# Designing a minibinder for an archaeal Roadblock/LC7 domain protein

The site on this archaeal Roadblock/LC7 domain protein posed a mixed chemical problem: a binder had to cover nonpolar side chains on helices and strands while accommodating the charged and polar groups around them. All structures and binding outcomes described here were computed, and none was measured experimentally.

Target sequence: MPEVKERIELVLDDLRKTGDIEASAVVRRDGLMISSDLPARVESRTVAAMAAALVGTAETTSSELKRGAFQEVVVDSEKGKIVAIGAGKMALLVSLMRPEGNLGFVLLSMERAAKSIESILGEG

Starting minibinder, 74 residues: DDDDDVKLYLVDFEAEVKSEKTGKTITYTGSRVTLTDKDVDLDGTEYNFNARFYSPSTGDTYYVDLTLTFTRIQ

Predicted structure:
């Protein structure tokens, strides 16, 4: 049976091949990296910690404001968008979207990937 | 081996949250705990970014100006 990490890496590779996603990672909600497809110049473990803090803050804020659950967090930057969604109870899927990418298509692709990742992580 | 593989941080945050529908702004502060790999050091770092999230239950988008400050506690 392939390692969980290797199976997730295939999912991330498929995401990158869609063309609108430059890089992606699967991180634990507590800040530790599970798997990544990030450029070598990026410190992936720093990205994991920041993504978990960002999404966790958004979740806490939404809950404290009694606005309910949310589906995605989008961070706008000069070099594109960082998009994060849940991948089950333990993990997040985080992607760097190219500036010219289509957010709707990216979200659909990420939702499919997140369901696959959740299934892989749940096969314990 | 197990406990030595991570660092523990208190992450203080300040969030200015604006509703797209109503335009109302609320400032919210708090903290949470985050881990890093032992080879990463975020102690004393501060990050600011703009985020948004959508709530299906309200049908609204919230724009959030976030400041995160990492303080190592373990």

Each step mutated the running best, initially the starting design. Mutated residues always belong to the binder.

## 1. Tyr47 to Met and Ser55 to Tyr

Both residues lay in strand 3, with unknown contacts because the starting design could not be placed reliably. The pair was predicted to destabilize the complex. Placement remained uncertain, leaving the loss unexplained.

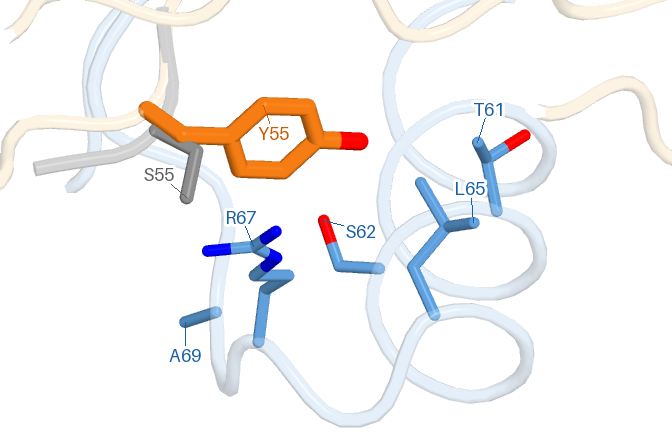
Ser55 to Tyr, with the old side chain gray, the new one orange, and target Thr61, Leu65, Arg67 and Ala69 blue. Dashes in these pictures mark polar contacts in a single prediction; a bond that most other predictions lack is treated as absent in the text.

## 2. Phe49 to Lys

A charged side chain replaced a strand 3 ring whose partners were unknown. Computed binding went down, with no dependable structure to show why.

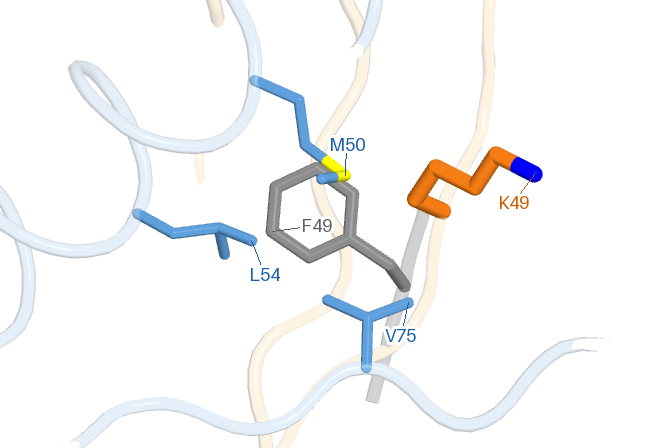
Phe49 to Lys, with target Met50, Leu54 and Val75.

## 3. Asp37 to Leu

This mutation removed a negative charge from strand 2. The modelled interaction got weaker, and the binder's position stayed unresolved.

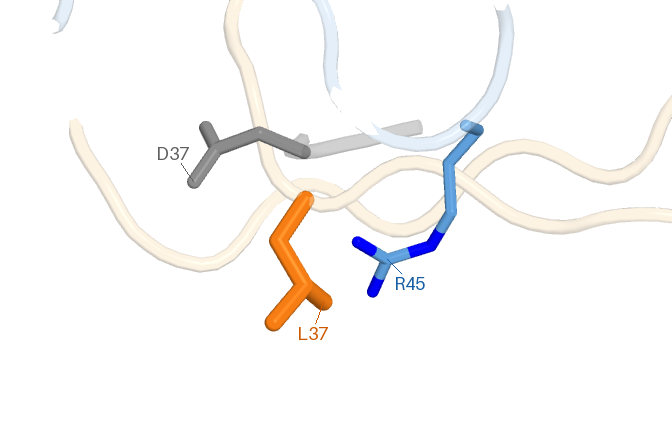
Asp37 to Leu near target Arg45, with the old binder overlaid on the new pose.

## 4. Leu42 to Glu and Asn50 to Phe

A loop gained a charge and strand 3 gained a ring. The variant was predicted to bind more weakly. Again, no contacts could be assigned.

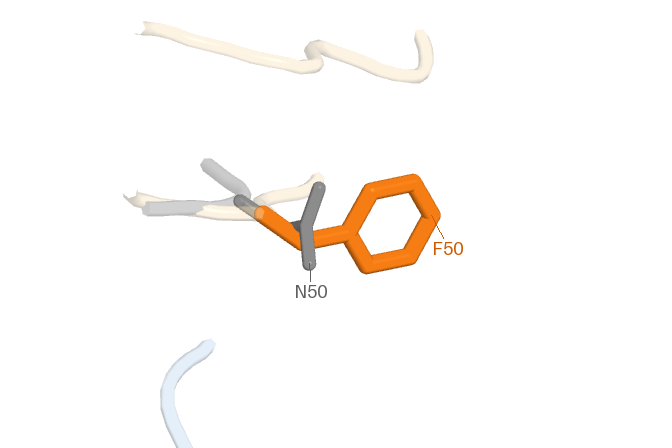
Asn50 to Phe, with the old binder overlaid on the new pose.

## 5. Phe13 to Leu and Phe49 to Tyr

Phenylalanines in strands 1 and 3 were replaced together. Computed binding fell, without a trustworthy pose, and the starting design remained the running best.

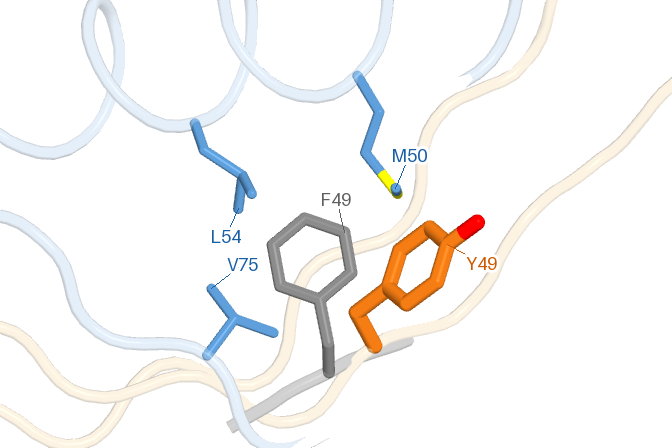
Phe49 to Tyr, with target Met50, Leu54 and Val75.

## 6. Ser55 to Asn

Ser55, in strand 3, had no established partner. Asparagine was predicted to stabilize the complex greatly and was carried forward. The binder now adopted a well-defined pose, with Asn55 hydrogen-bonded to the backbone of target Arg67 and Ala69. Its amide probably reached loop atoms that the shorter serine could not.

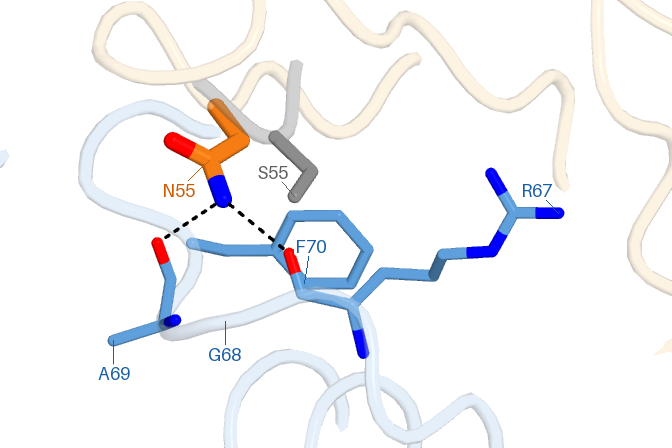
Ser55 to Asn, with target Arg67, Gly68, Ala69 and Phe70.

## 7. Val40 to Ile

Val40, in a loop, rested against target Arg45. Predicted binding was essentially unchanged, and valine stayed. Isoleucine also reached target Glu43, but binder Leu68 left target Leu54, perhaps cancelling the gain.

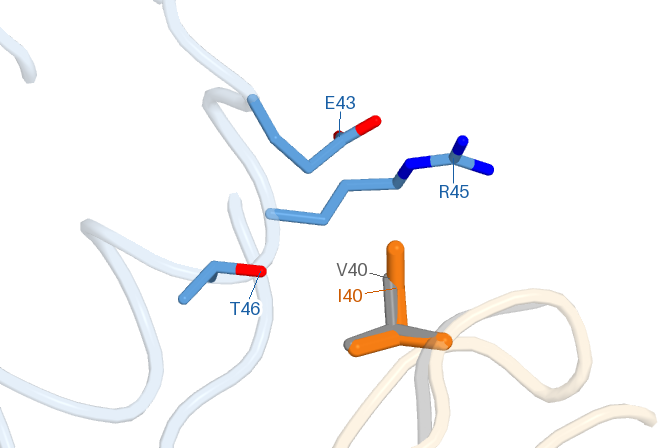
Val40 to Ile, with target Glu43, Arg45 and Thr46.

## 8. Phe53 to His and Tyr62 to His

Phe53 in strand 3 touched target Ala58, Phe70 and Val73, while Tyr62 in strand 4 touched target Leu65, Arg67 and Phe70. The modelled interaction became much weaker, and the pose uncertain. Polar imidazoles probably suited this largely nonpolar surface poorly, although neither mutation was isolated.

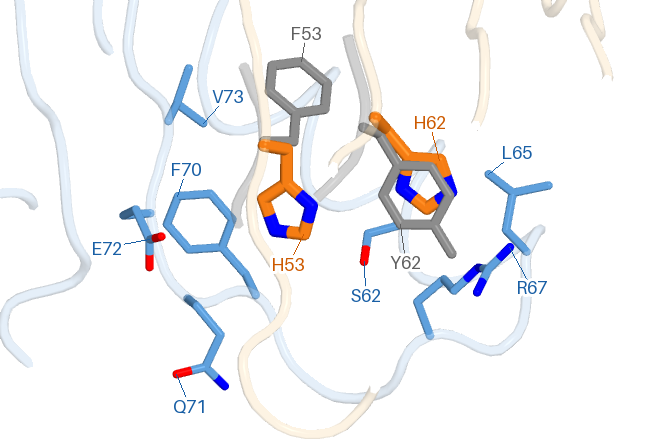
Phe53 to His and Tyr62 to His, with target Leu65, Arg67, Phe70 and Val73.

## 9. Phe53 to Leu

The ring against target Ala58, Phe70 and Val73 was now replaced alone. Computed binding went down. Leucine missed target Phe70, and binder Asn50 lost its backbone hydrogen bond to target Asp76, among other changes. Hydrophobicity without the ring's reach appeared insufficient.

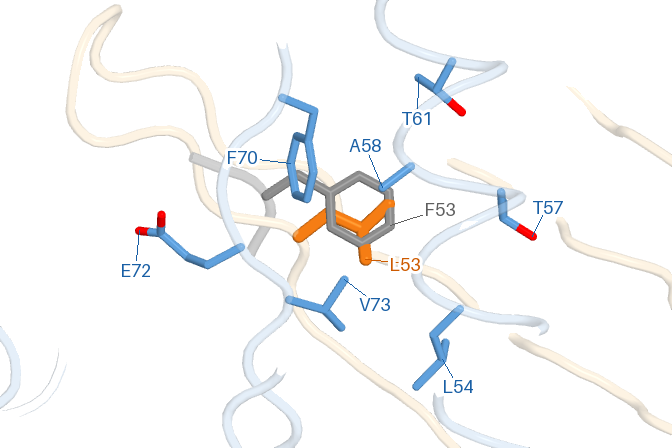
Phe53 to Leu, with target Ala58, Phe70 and Val73.

## 10. Val6 to Ala and Phe13 to Trp

In strand 1, Val6 touched target Leu32, and Phe13 covered target Thr57 and Thr60. The pair was predicted to destabilize the complex. Ala6 made no lasting contact, Trp13 met target Ala53, and the pose shifted. Binder Tyr28 gained hydrogen bonds, but binder Leu35 lost its backbone bond to target Asp30. Either size change could have disturbed the fit.

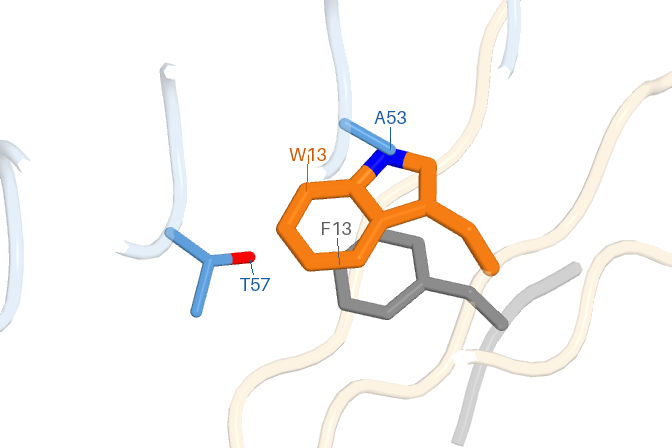
Phe13 to Trp near target Ala53 and Thr57, with the old binder overlaid on the new pose.

## 11. Phe49 to Val and Phe53 to Leu

Phe49 lay against target Met50, Leu54 and Val75, and Phe53 filled the neighbouring patch. The variant was predicted to bind far more weakly and could not be placed reliably. Since Leu53 alone had cost less, shrinking Phe49 probably added to the damage.

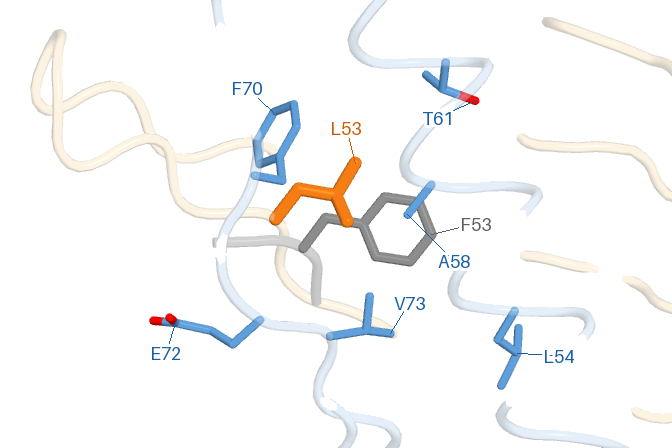
Phe53 to Leu, with target Leu54, Ala58, Phe70 and Val73.

## 12. Tyr28 to Val and Tyr54 to Arg

Tyr28 in strand 2 touched target Thr61, Glu64 and Leu65. Tyr54 in strand 3 paired with the backbone of target Gln71 and Glu72. The modelled interaction got stronger, and both mutations were kept. Arg54 preserved the pairing and added a salt bridge to target Glu72, while Val28 ceded target Leu65 to binder Ile26. The charge pair plausibly helped, but the contributions were not separated.

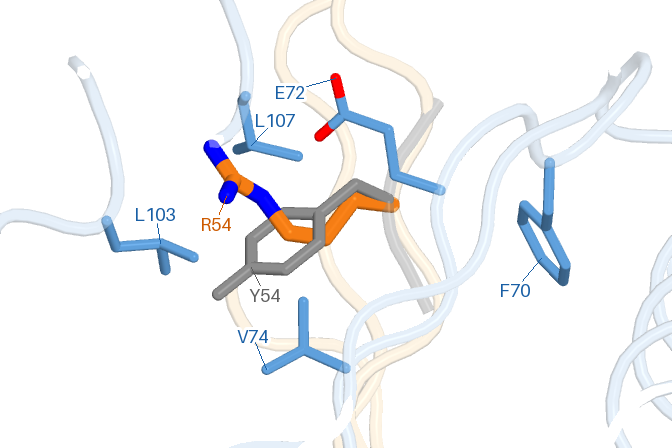
Tyr54 to Arg, with target Phe70, Glu72 and Val74.

## 13. Leu35 to Ile and Phe53 to Ile

Leu35 in strand 2 contacted target Asp30 and Leu32, and Phe53 now touched target Thr57, Ala58, Thr61, Phe70 and Val73. Computed binding dropped sharply. Ile35 retained its contacts, whereas Ile53 reached only target Ala58 and Thr61, suggesting that the missing ring mattered more.

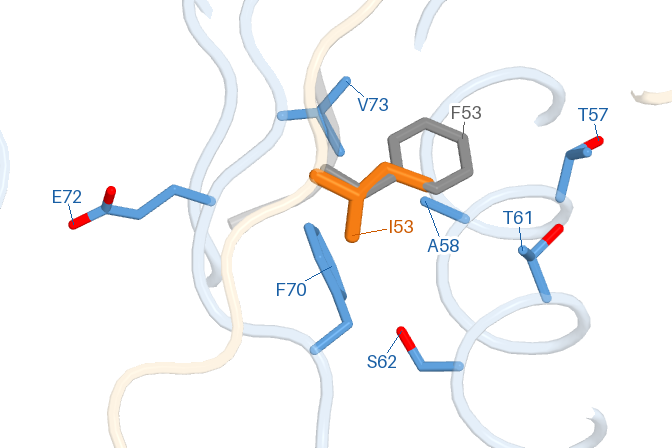
Phe53 to Ile, with target Thr57, Ala58, Thr61, Phe70 and Val73.

## 14. Thr34 to Val and Tyr47 to Phe

Thr34 in strand 2 touched target Ala49, and Tyr47 touched target Met50. The variant was predicted to bind more tightly and became the running best. Val34 covered target Ala49 and Ala53, while Phe47 only grazed target Thr46. A methyl in place of threonine's hydroxyl may have suited the alanines, although either mutation could have been responsible.

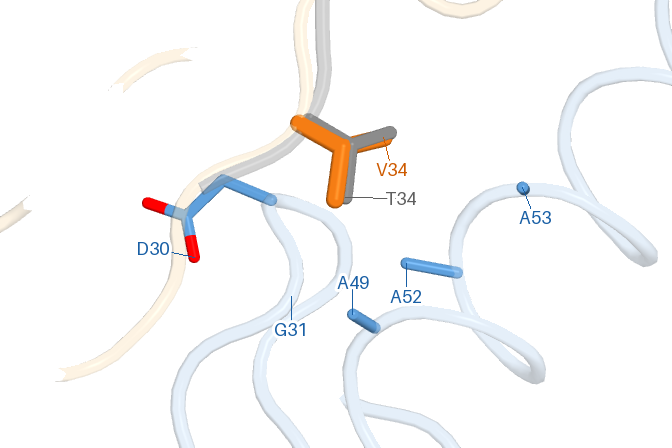
Thr34 to Val, with target Ala49, Ala52 and Ala53.

## 15. Tyr62 to Thr and Phe70 to Met

In strand 4, Tyr62 touched target Leu65 and Phe70, and the binder's own Phe70 touched target Ala49. The modelled interaction weakened. Thr62 hydrogen-bonded to target Arg67, and Met70 scarcely reached target Ala49. The new bond apparently did not repay the lost aromatic packing.

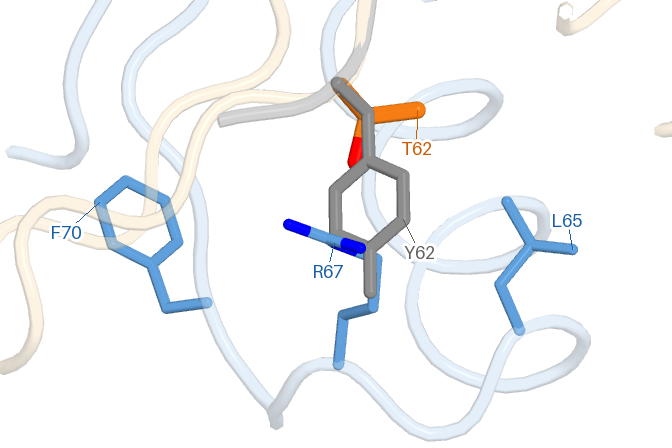
Tyr62 to Thr, with target Leu65, Arg67 and Phe70.

## 16. Phe53 to Pro and Leu68 to Pro

Phe53 sat between the target's helix and strand, and Leu68 in strand 4 touched target Ala53. The prolines were predicted to destabilize the complex severely, and no reliable pose remained. Proline lacks a backbone NH and fits strands poorly, so the binder's sheet may have suffered along with its packing.

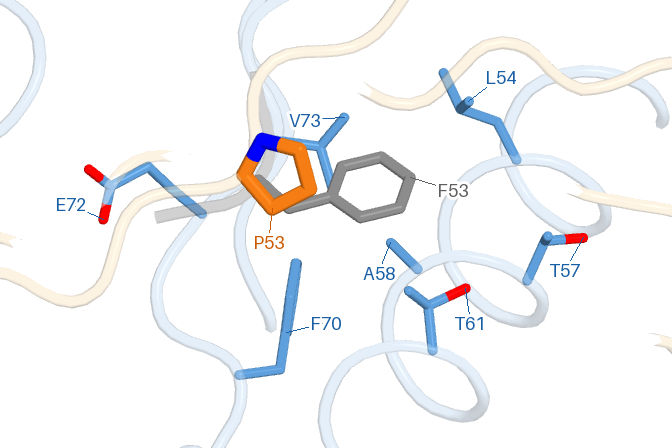
Phe53 to Pro, with target Ala58, Phe70 and Val73.

## 17. Arg52 to Phe

Arg52 in strand 3 paired with the backbone of target Val74 and formed a salt bridge with target Asp76, close to the target's like-charged Lys81. Computed binding went down. Phenylalanine kept the pairing and reached target Leu103, but the lost salt bridge was probably worth more.

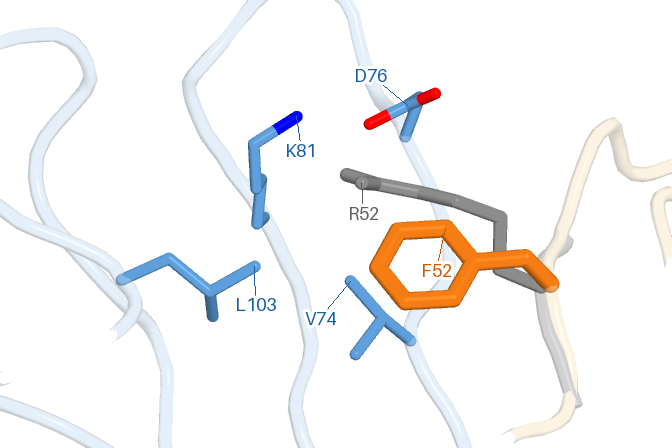
Arg52 to Phe, with target Val74, Asp76, Lys81 and Leu103.

## 18. Val34 to Gly and Phe47 to Met

Val34 covered target Ala49 and Ala53, and Phe47 brushed target Thr46. Predicted binding stayed about level, and neither mutation was kept. Gly34 lost the alanine contacts while Met47 gained target Met50, possibly an even trade.

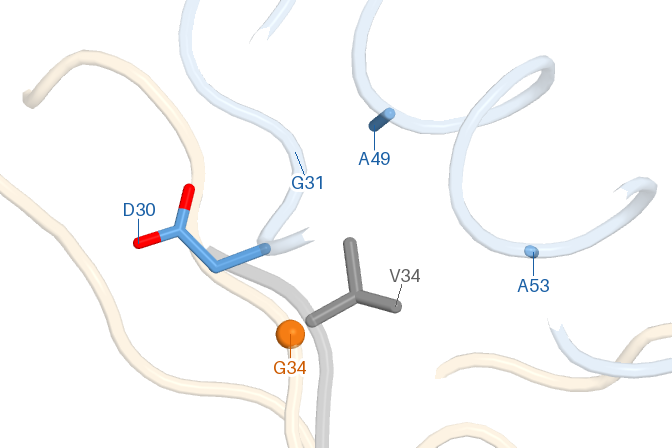
Val34 to Gly, with target Asp30, Gly31, Ala49 and Ala53.

## What the target wants from a binder

The best design came from step 14 and was predicted to bind far more tightly than the start. It carried Tyr28 to Val, Thr34 to Val, Tyr47 to Phe, Tyr54 to Arg and Ser55 to Asn.

Final sequence: DDDDDVKLYLVDFEAEVKSEKTGKTITVTGSRVVLTDKDVDLDGTEFNFNARFRNPSTGDTYYVDLTLTFTRIQ

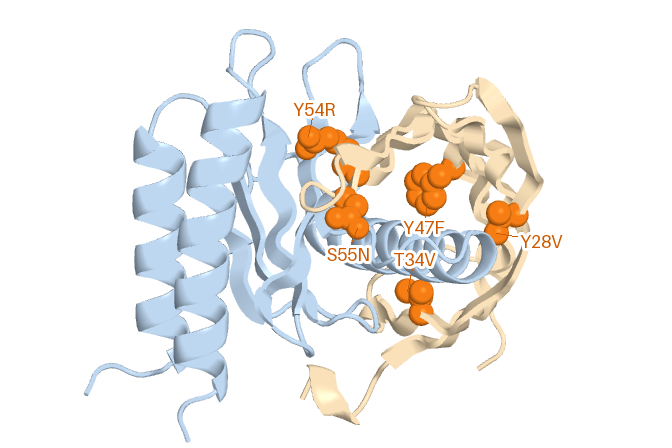
The final complex, with the target pale blue, the binder pale orange and the mutated side chains as orange spheres.

The predictions favored a binder strand paired with the target backbone at Gln71, Glu72, Val74 and Asp76, ending in Asn55 bonded to the adjacent target loop. One face of that strand carried Phe49 and Phe53 against largely nonpolar target residues. The other carried Arg52 and Arg54, opposite target Asp76 and Glu72. Binder Phe13, Val34 and Tyr62 added packing along the target helix, although their roles were tested only in pairs.

The predictions disfavored smaller or polar replacements for Phe53, prolines within the strands, and trading the Arg52 salt bridge for nonpolar contact.